User: The target is 50S ribosomal protein L29.

Target sequence: MSTIEKALEFEKTKFKSLSTSERVEISRKAKSLILELNEIYKVKKDDKIMDIMKRLTAIKRKVEKRLLGKHLLNNI

Starting antibody Fv, numbered sequentially along each chain: VH: QVQLVQSGAEVKKPGASVKVSCKAFGYTFTDYYMHWVRQAPGQGLEWVGWIDPDDGAANYAQKFQGRVTMTRDTSISTAYMELSRLRSDDTAVYYCARELPFFYALDIWGQGTMVTVSS VL: DIQMTQSPSSVSASVGDRVTIACRASESIDLALNWYQQRPGKAPQLLIYAANNLQSGVPSRFSGSGSGTDFTLTINSLQPEDFATYYCQQDLYLPLTFGGGTKLEIK

Folding the sequences together gives this model.
Amino acid sequence: MSTIEKALEFEKTKFKSLSTSERVEISRKAKSLILELNEIYKVKKDDKIMDIMKRLTAIKRKVEKRLLGKHLLNNI
Amino acid sequence: QVQLVQSGAEVKKPGASVKVSCKAFGYTFTDYYMHWVRQAPGQGLEWVGWIDPDDGAANYAQKFQGRVTMTRDTSISTAYMELSRLRSDDTAVYYCARELPFFYALDIWGQGTMVTVSS
Amino acid sequence: DIQMTQSPSSVSASVGDRVTIACRASESIDLALNWYQQRPGKAPQLLIYAANNLQSGVPSRFSGSGSGTDFTLTINSLQPEDFATYYCQQDLYLPLTFGGGTKLEIK
Repeated sequence: MSTIEKALEFEKTKFKSLSTSERVEISRKAKSLILELNEIYKVKKDDKIMDIMKRLTAIKRKVEKRLLGKHLLNNI
Repeated sequence: QVQLVQSGAEVKKPGASVKVSCKAFGYTFTDYYMHWVRQAPGQGLEWVGWIDPDDGAANYAQKFQGRVTMTRDTSISTAYMELSRLRSDDTAVYYCARELPFFYALDIWGQGTMVTVSS
Repeated sequence: DIQMTQSPSSVSASVGDRVTIACRASESIDLALNWYQQRPGKAPQLLIYAANNLQSGVPSRFSGSGSGTDFTLTINSLQPEDFATYYCQQDLYLPLTFGGGTKLEIK
């Protein structure tokens, strides 16, 4: 499976009832995919790859917000 | 021209609190996460936490959890870090730094704010 | 937490020398490694991100290499402005963690 195909499949993951350890693994996998995509982007300069990287970054940040600072979000 | 300008040096007594400001210029403040990093005199760099200035969500390193609060005011493109119950080992230069997209690399740094906690 | 270990802690070199600085992660961090330069009395500046990507405006004499646990910053043809402290930092996972630094001094 290509890196792009792996990234697109990863994006279809639904975030429901995730444990702390599952969130850690999702965060690490998202980063690993971003790094692989960046190696392709450096060569191809394809905006579709850049768009996938943006979406993976959003997923990584979403799971990370739920790990450490959740009750601080409620103070806004 | 992209830059981050921090508030001036602070001298505090143990048990007090300090609030450091960081004003962003030359870019869309809400598009980039803001990190805070400190450096004790003669020591290395230590990550304190980050804030998403768009929604105000924040994460803190465990050693600061319960003592640090990060906030922002989007109307003046300013981030804040408040550290409470100060101890002498909180004496450090506190930096704000902007996150490079897709990476938690820090591409633009403020000039630093010296916080001295006298025992 | 991911621990970052830098070596050496200090190095003396002359203008024109080639200098290498090592950074080791306590677990594999893939390419999630950044390098910073900090001149005395100044804020750090980003040199390299994602192990080997040179930040805009950074001279080409700086380069990064490595993946997994072992990373190297190389400075070719050292210049007077390069005498500073260098930090590595991992960004695979929070909290962000930095190496202890390598001070580069004039011989």

All structures and binding outcomes here come from computation rather than experiment.

Heavy-chain Tyr104 lies against target Lys60 and Glu64, hydrogen-bonding to the latter. Does Tyr104→Thr hurt binding?

Expert: No, predicted binding is essentially unchanged, so the starting design remains the baseline. Threonine only grazes target Lys31 and Lys60, while light-chain Asn53 gains a hydrogen bond to target Lys42. The aromatic ring appears dispensable.

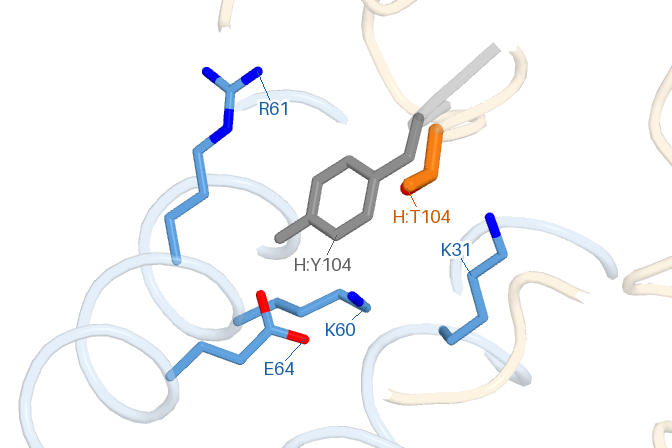
Heavy-chain Tyr104→Thr, with the old side chain gray, the new one orange, and target Lys31, Lys60, Arg61 and Glu64 blue. Dashes in these pictures mark polar contacts in a single prediction; a bond that most other predictions lack is treated as absent in the text.

User: Light-chain Asp91 forms a salt bridge with target Lys31. Is Asp91→Pro favourable or unfavourable for binding?

Expert: Unfavourable, by prediction. The variant has no reliable modelled pose, but proline cannot pair with lysine's charge, and its rigid ring may also distort CDR-L3.

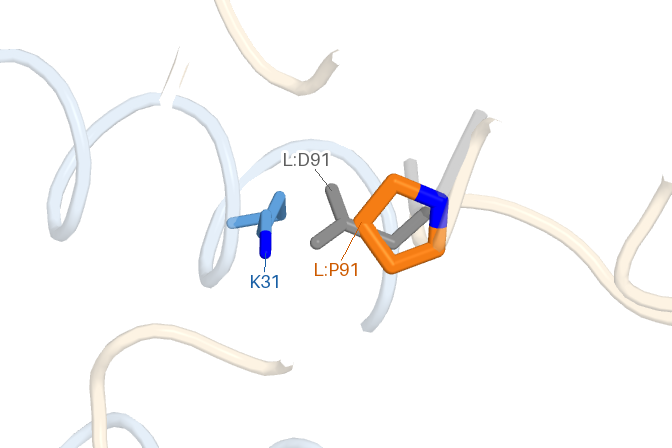
Light-chain Asp91→Pro overlaid on the baseline pose, with target Lys31.

User: Light-chain Leu31 rests on target Leu35 and Glu39. Leu31→Asp would impair recognition of the target. True?

Expert: True, recognition is predicted to be severely impaired. The new contacts are uncertain, but aspartate would remove a hydrophobic partner for target Leu35 and bring a negative charge near target Glu39, which probably repels it.

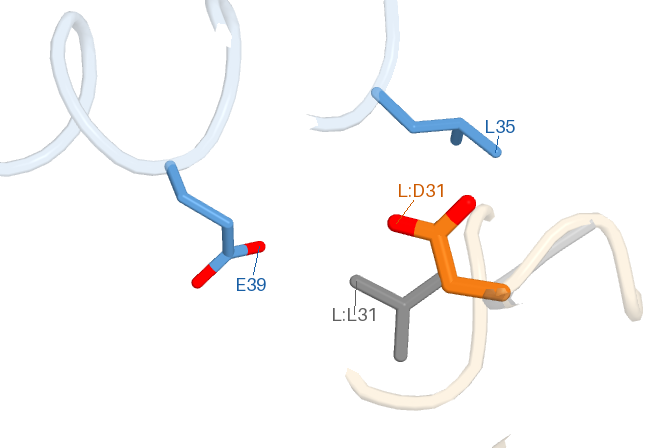
Light-chain Leu31→Asp overlaid on the baseline pose, with target Leu35 and Glu39.

User: Heavy-chain Ala57 touches target Lys65. Does Ala57→Trp make this a better binder?

Expert: No, it is predicted to be about the same. Tryptophan keeps that contact and reaches target Gly69 and Leu72, while heavy-chain Phe102 picks up target Thr57. Touching more of the target brings no evident benefit here.

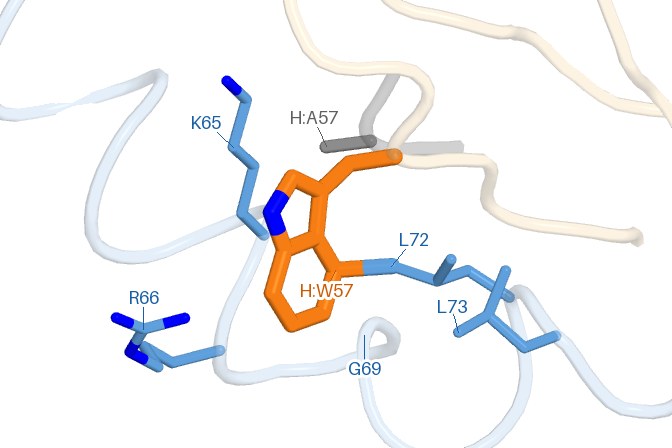
Heavy-chain Ala57→Trp, with target Lys65, Gly69 and Leu72.

User: Light-chain Leu94 sits against target Glu64. Would ordering Leu94→Ser give me a better binder than I have now?

Expert: No, an equivalent binder is expected. Serine makes no lasting target contact, and light-chain Leu92 loses its backbone hydrogen bond to target Lys60. Neither lost interaction seems to contribute much.

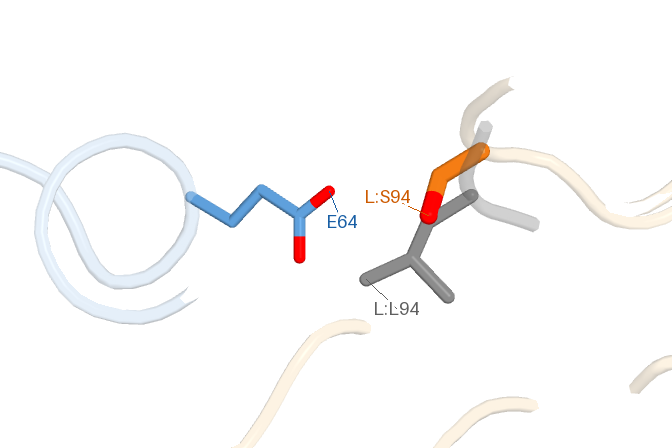
Light-chain Leu94→Ser, with target Glu64.

User: Consider heavy-chain Gly56→Phe, at a CDR-H2 position with no consistent target contact. Does it raise, lower or preserve binding?

Expert: It preserves predicted binding. Phenylalanine also finds no stable partner, although light-chain Leu94 now touches target Leu68. The added ring probably stays outside the interface.

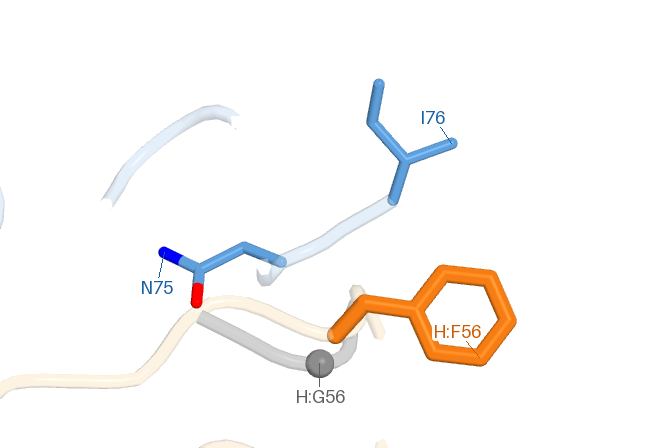
Heavy-chain Gly56→Phe, with target Asn75 and Ile76.

User: Light-chain Asn53, in CDR-L2, lies against target Lys42. Does Asn53→Tyr hurt binding?

Expert: Yes, it hurts predicted binding. Without a dependable pose, the cause is unclear. The bulky ring may fit poorly where a small amide sits comfortably beside the lysine.

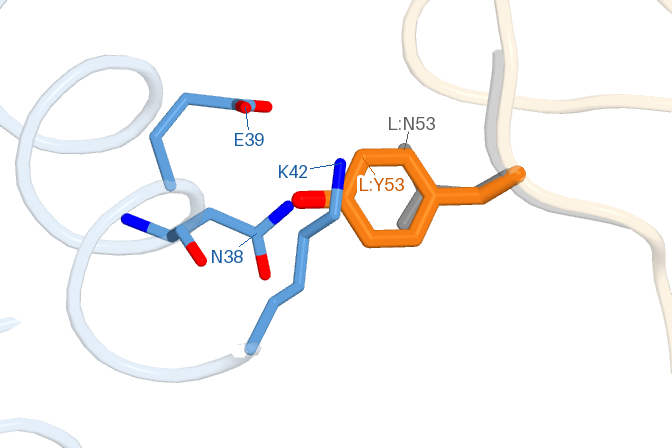
Light-chain Asn53→Tyr overlaid on the baseline pose, with target Asn38, Glu39 and Lys42.

User: Return to light-chain Asp91, the salt-bridge partner of target Lys31. State whether Asp91→Tyr is favourable or unfavourable.

Expert: Strongly unfavourable in the prediction, with no trustworthy pose. Both proline and tyrosine remove the negative charge, which suggests that the salt bridge matters. Tyrosine's bulk may add crowding to that loss.

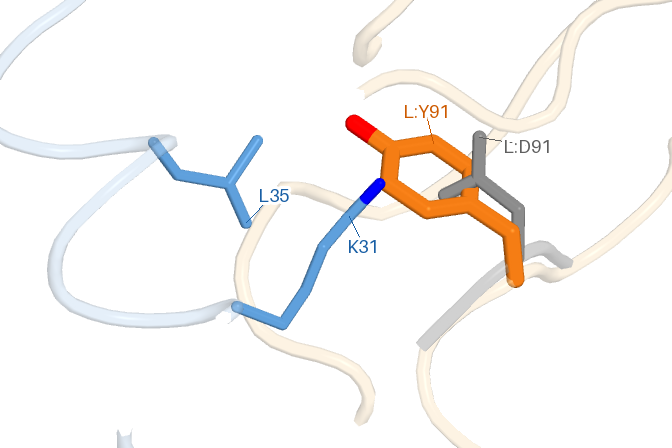
Light-chain Asp91→Tyr overlaid on the baseline pose, with target Lys31 and Leu35.

User: Light-chain Ala32 just brushes target Lys31 and Leu35. Ala32→Ile would impair recognition. True?

Expert: True, recognition is expected to suffer. The variant cannot be placed with confidence. Alanine's light contact might suggest room to fill, but the space is probably too tight for isoleucine.

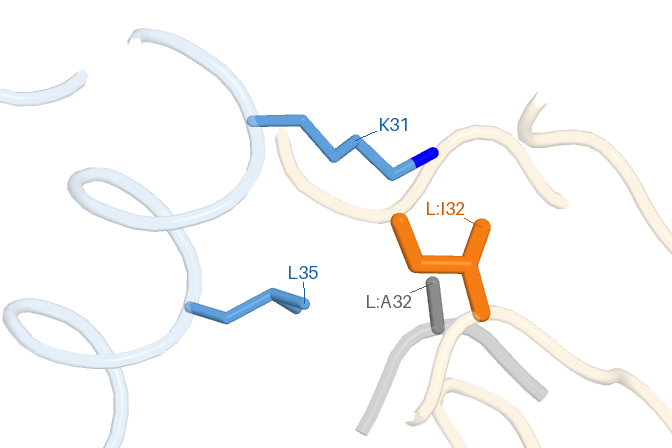
Light-chain Ala32→Ile, with target Lys31 and Leu35.

User: Heavy-chain Phe103, in CDR-H3, presses against target Asn38. Does Phe103→Gly make this a better binder?

Expert: No, a far worse one is predicted, and its pose is unresolved. Glycine removes the whole side chain, probably leaving a gap at the interface, and its flexibility may loosen the loop.

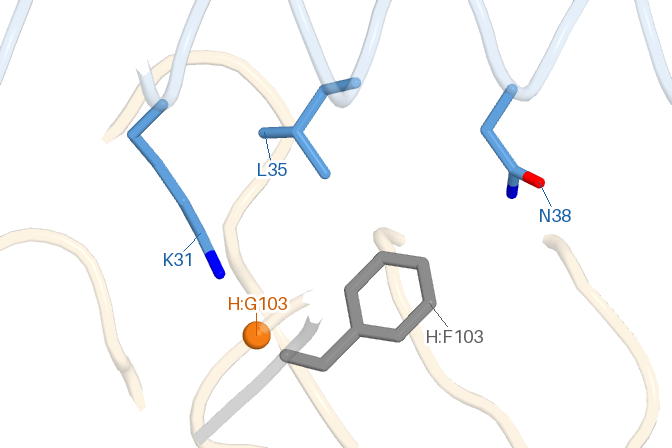
Heavy-chain Phe103→Gly, with target Lys31, Leu35 and Asn38.

User: Would ordering light-chain Ala32→Val, at the alanine that skims target Lys31 and Leu35, give me a better binder?

Expert: No, a worse binder is expected, again without a reliable pose. Valine is smaller than isoleucine, yet even this modest, branched enlargement seems more than the site accommodates.

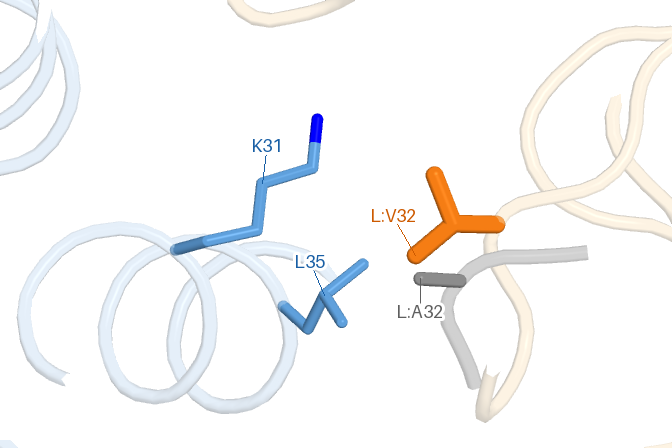
Light-chain Ala32→Val, with target Lys31 and Leu35.

User: Consider heavy-chain Gly56→Arg, where glycine has no regular target partner. Does it raise, lower or preserve binding?

Expert: It preserves computed binding. Arginine makes no persistent contact either. Tolerance of both an aromatic ring and a positive charge suggests that this position faces solvent.

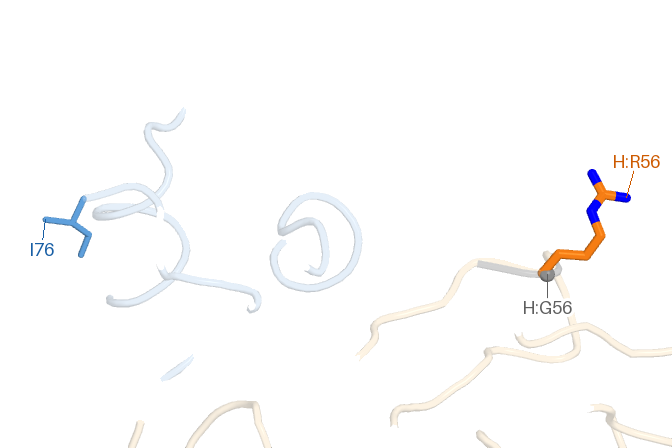
Heavy-chain Gly56→Arg, with target Ile76.

User: Heavy-chain Tyr104 still touches target Lys60 and hydrogen-bonds to target Glu64. Does Tyr104→Asp hurt binding?

Expert: No, it is predicted to help, and this variant becomes the baseline. Aspartate forms salt bridges with target Lys31, Lys60 and Arg61. Meanwhile, light-chain Glu27 loses its salt bridge to target Arg28, and light-chain Leu92 its backbone hydrogen bond to target Lys60. Placing an acid in this basic cluster apparently outweighs those losses. Uncharged threonine gives no gain here, which points to charge rather than smaller size alone.

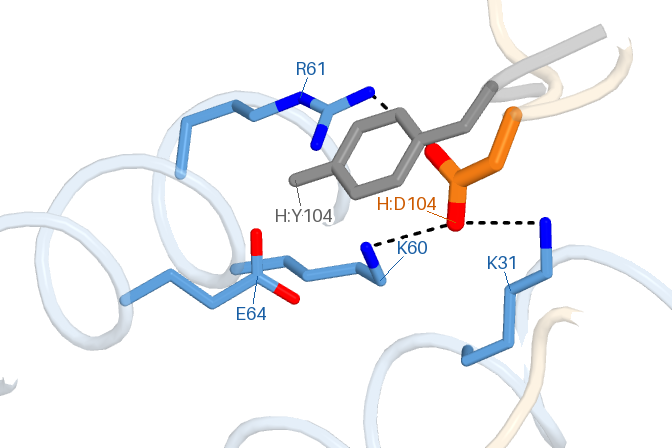
Heavy-chain Tyr104→Asp, with target Lys31, Lys60, Arg61 and Glu64.

User: In this baseline, heavy-chain Phe102 rests on target Met50 and Lys54. State whether Phe102→Ile is favourable or unfavourable.

Expert: Strongly favourable for predicted binding, so it joins heavy-chain Asp104 in the baseline. Isoleucine sits against target Met53 and Lys54, and neighbouring heavy-chain Phe103 now reaches that same methionine. The more compact hydrophobic side chain may let both loop residues settle closely against the helix.

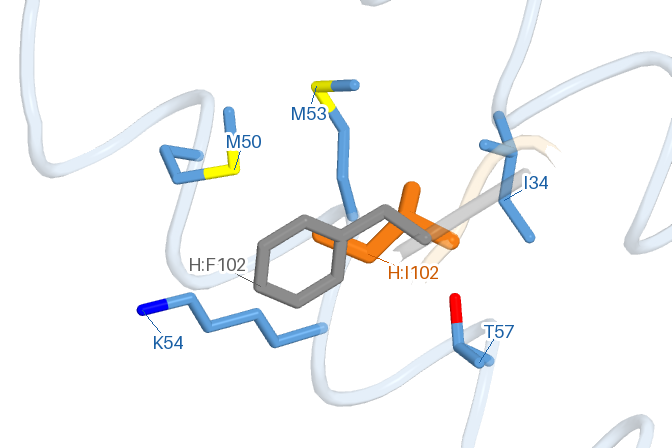
Heavy-chain Phe102→Ile, with target Met50, Met53 and Lys54.

User: Light-chain Ala32 still makes only glancing contact with target Lys31 and Leu35. Ala32→Leu would impair recognition. True?

Expert: True, the predicted impairment is large, and no convincing pose emerges. Leucine branches farther from the backbone than valine or isoleucine, so their shared problem is probably size rather than the position of the branch.

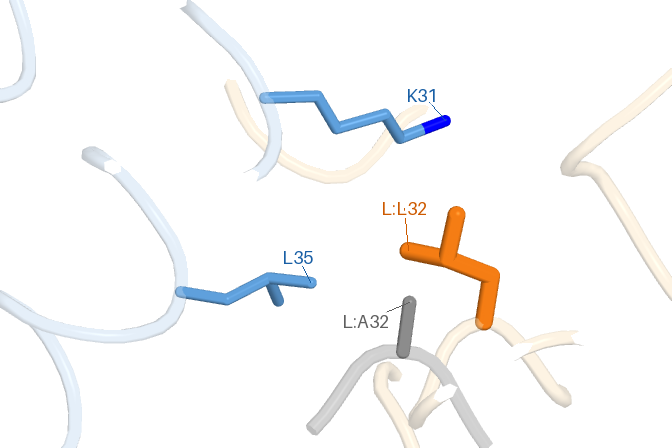
Light-chain Ala32→Leu, with target Lys31 and Leu35.

User: Heavy-chain Ala57 remains against target Lys65. Does Ala57→Val make this a better binder?

Expert: No, modelled binding is much the same, and alanine stays. Valine simply keeps the lysine contact. With tryptophan also neutral, this position seems to have spare room but little reward for filling it.

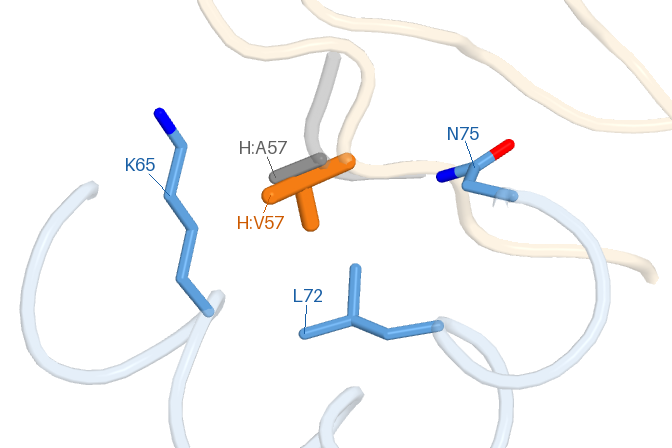
Heavy-chain Ala57→Val, with target Lys65, Leu72 and Asn75.

User: Light-chain Tyr93 leans on target Arg28. Would ordering Tyr93→Ser give me a better binder than I have now?

Expert: Yes, a better binder is predicted, and the mutation is carried forward. Serine still touches target Arg28, light-chain Glu27 regains its salt bridge to that arginine, and light-chain Ala32 settles against target Lys31. Removing the ring may allow the neighbouring CDR-L1 loop to approach more closely.

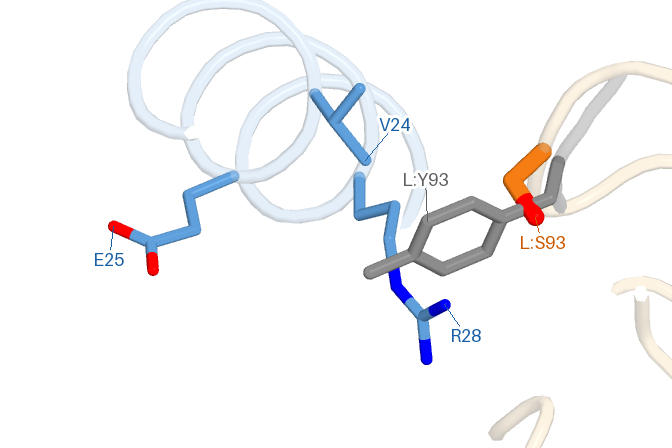
Light-chain Tyr93→Ser, with target Val24, Glu25 and Arg28.

User: Which design is best overall?

Expert: The one combining heavy-chain Phe102→Ile/Tyr104→Asp with light-chain Tyr93→Ser. It is predicted to bind far better than the starting design, and its interface is modelled with confidence.

Final sequence: VH: QVQLVQSGAEVKKPGASVKVSCKAFGYTFTDYYMHWVRQAPGQGLEWVGWIDPDDGAANYAQKFQGRVTMTRDTSISTAYMELSRLRSDDTAVYYCARELPIFDALDIWGQGTMVTVSS VL: DIQMTQSPSSVSASVGDRVTIACRASESIDLALNWYQQRPGKAPQLLIYAANNLQSGVPSRFSGSGSGTDFTLTINSLQPEDFATYYCQQDLSLPLTFGGGTKLEIK

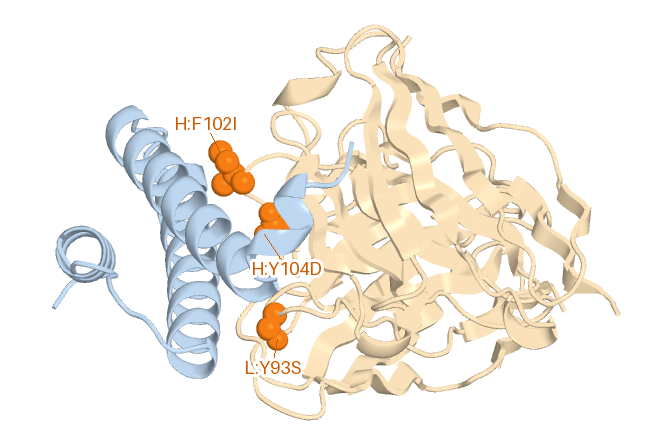
The whole final complex, with the target pale blue, the binder pale orange and the side chains that differ from the start as orange spheres.

User: What does this target want from a binder?

Expert: The predictions favour acids placed against its basic residues. In the final model, heavy-chain Asp104 pairs with target Lys31 and Lys60, and light-chain Asp91 also engages target Lys31. Further salt bridges, not tested by direct mutation, join heavy-chain Glu99 to target Arg61, heavy-chain Asp52 and Asp55 to target Lys65, and light-chain Glu27 to target Arg28.

They also favour well-fitted hydrophobic side chains around target Leu35 and Met53: compact heavy-chain Ile102, bulky heavy-chain Phe103 and light-chain Leu31. Smaller residues are preferred at light-chain Ala32 and Ser93, as is light-chain Asn53, which ends up hydrogen-bonded to target Asn38 and Lys42.

The predictions argue against enlarging light-chain Ala32, putting tyrosine in place of light-chain Asn53, removing the charge of light-chain Asp91 or stripping the side chain from heavy-chain Phe103. Acids need the right neighbours, and one replacing light-chain Leu31, beside target Glu39, is strongly disfavoured. Heavy-chain Gly56 and Ala57 and light-chain Leu94 tolerate the mutations tried, with no predicted gain.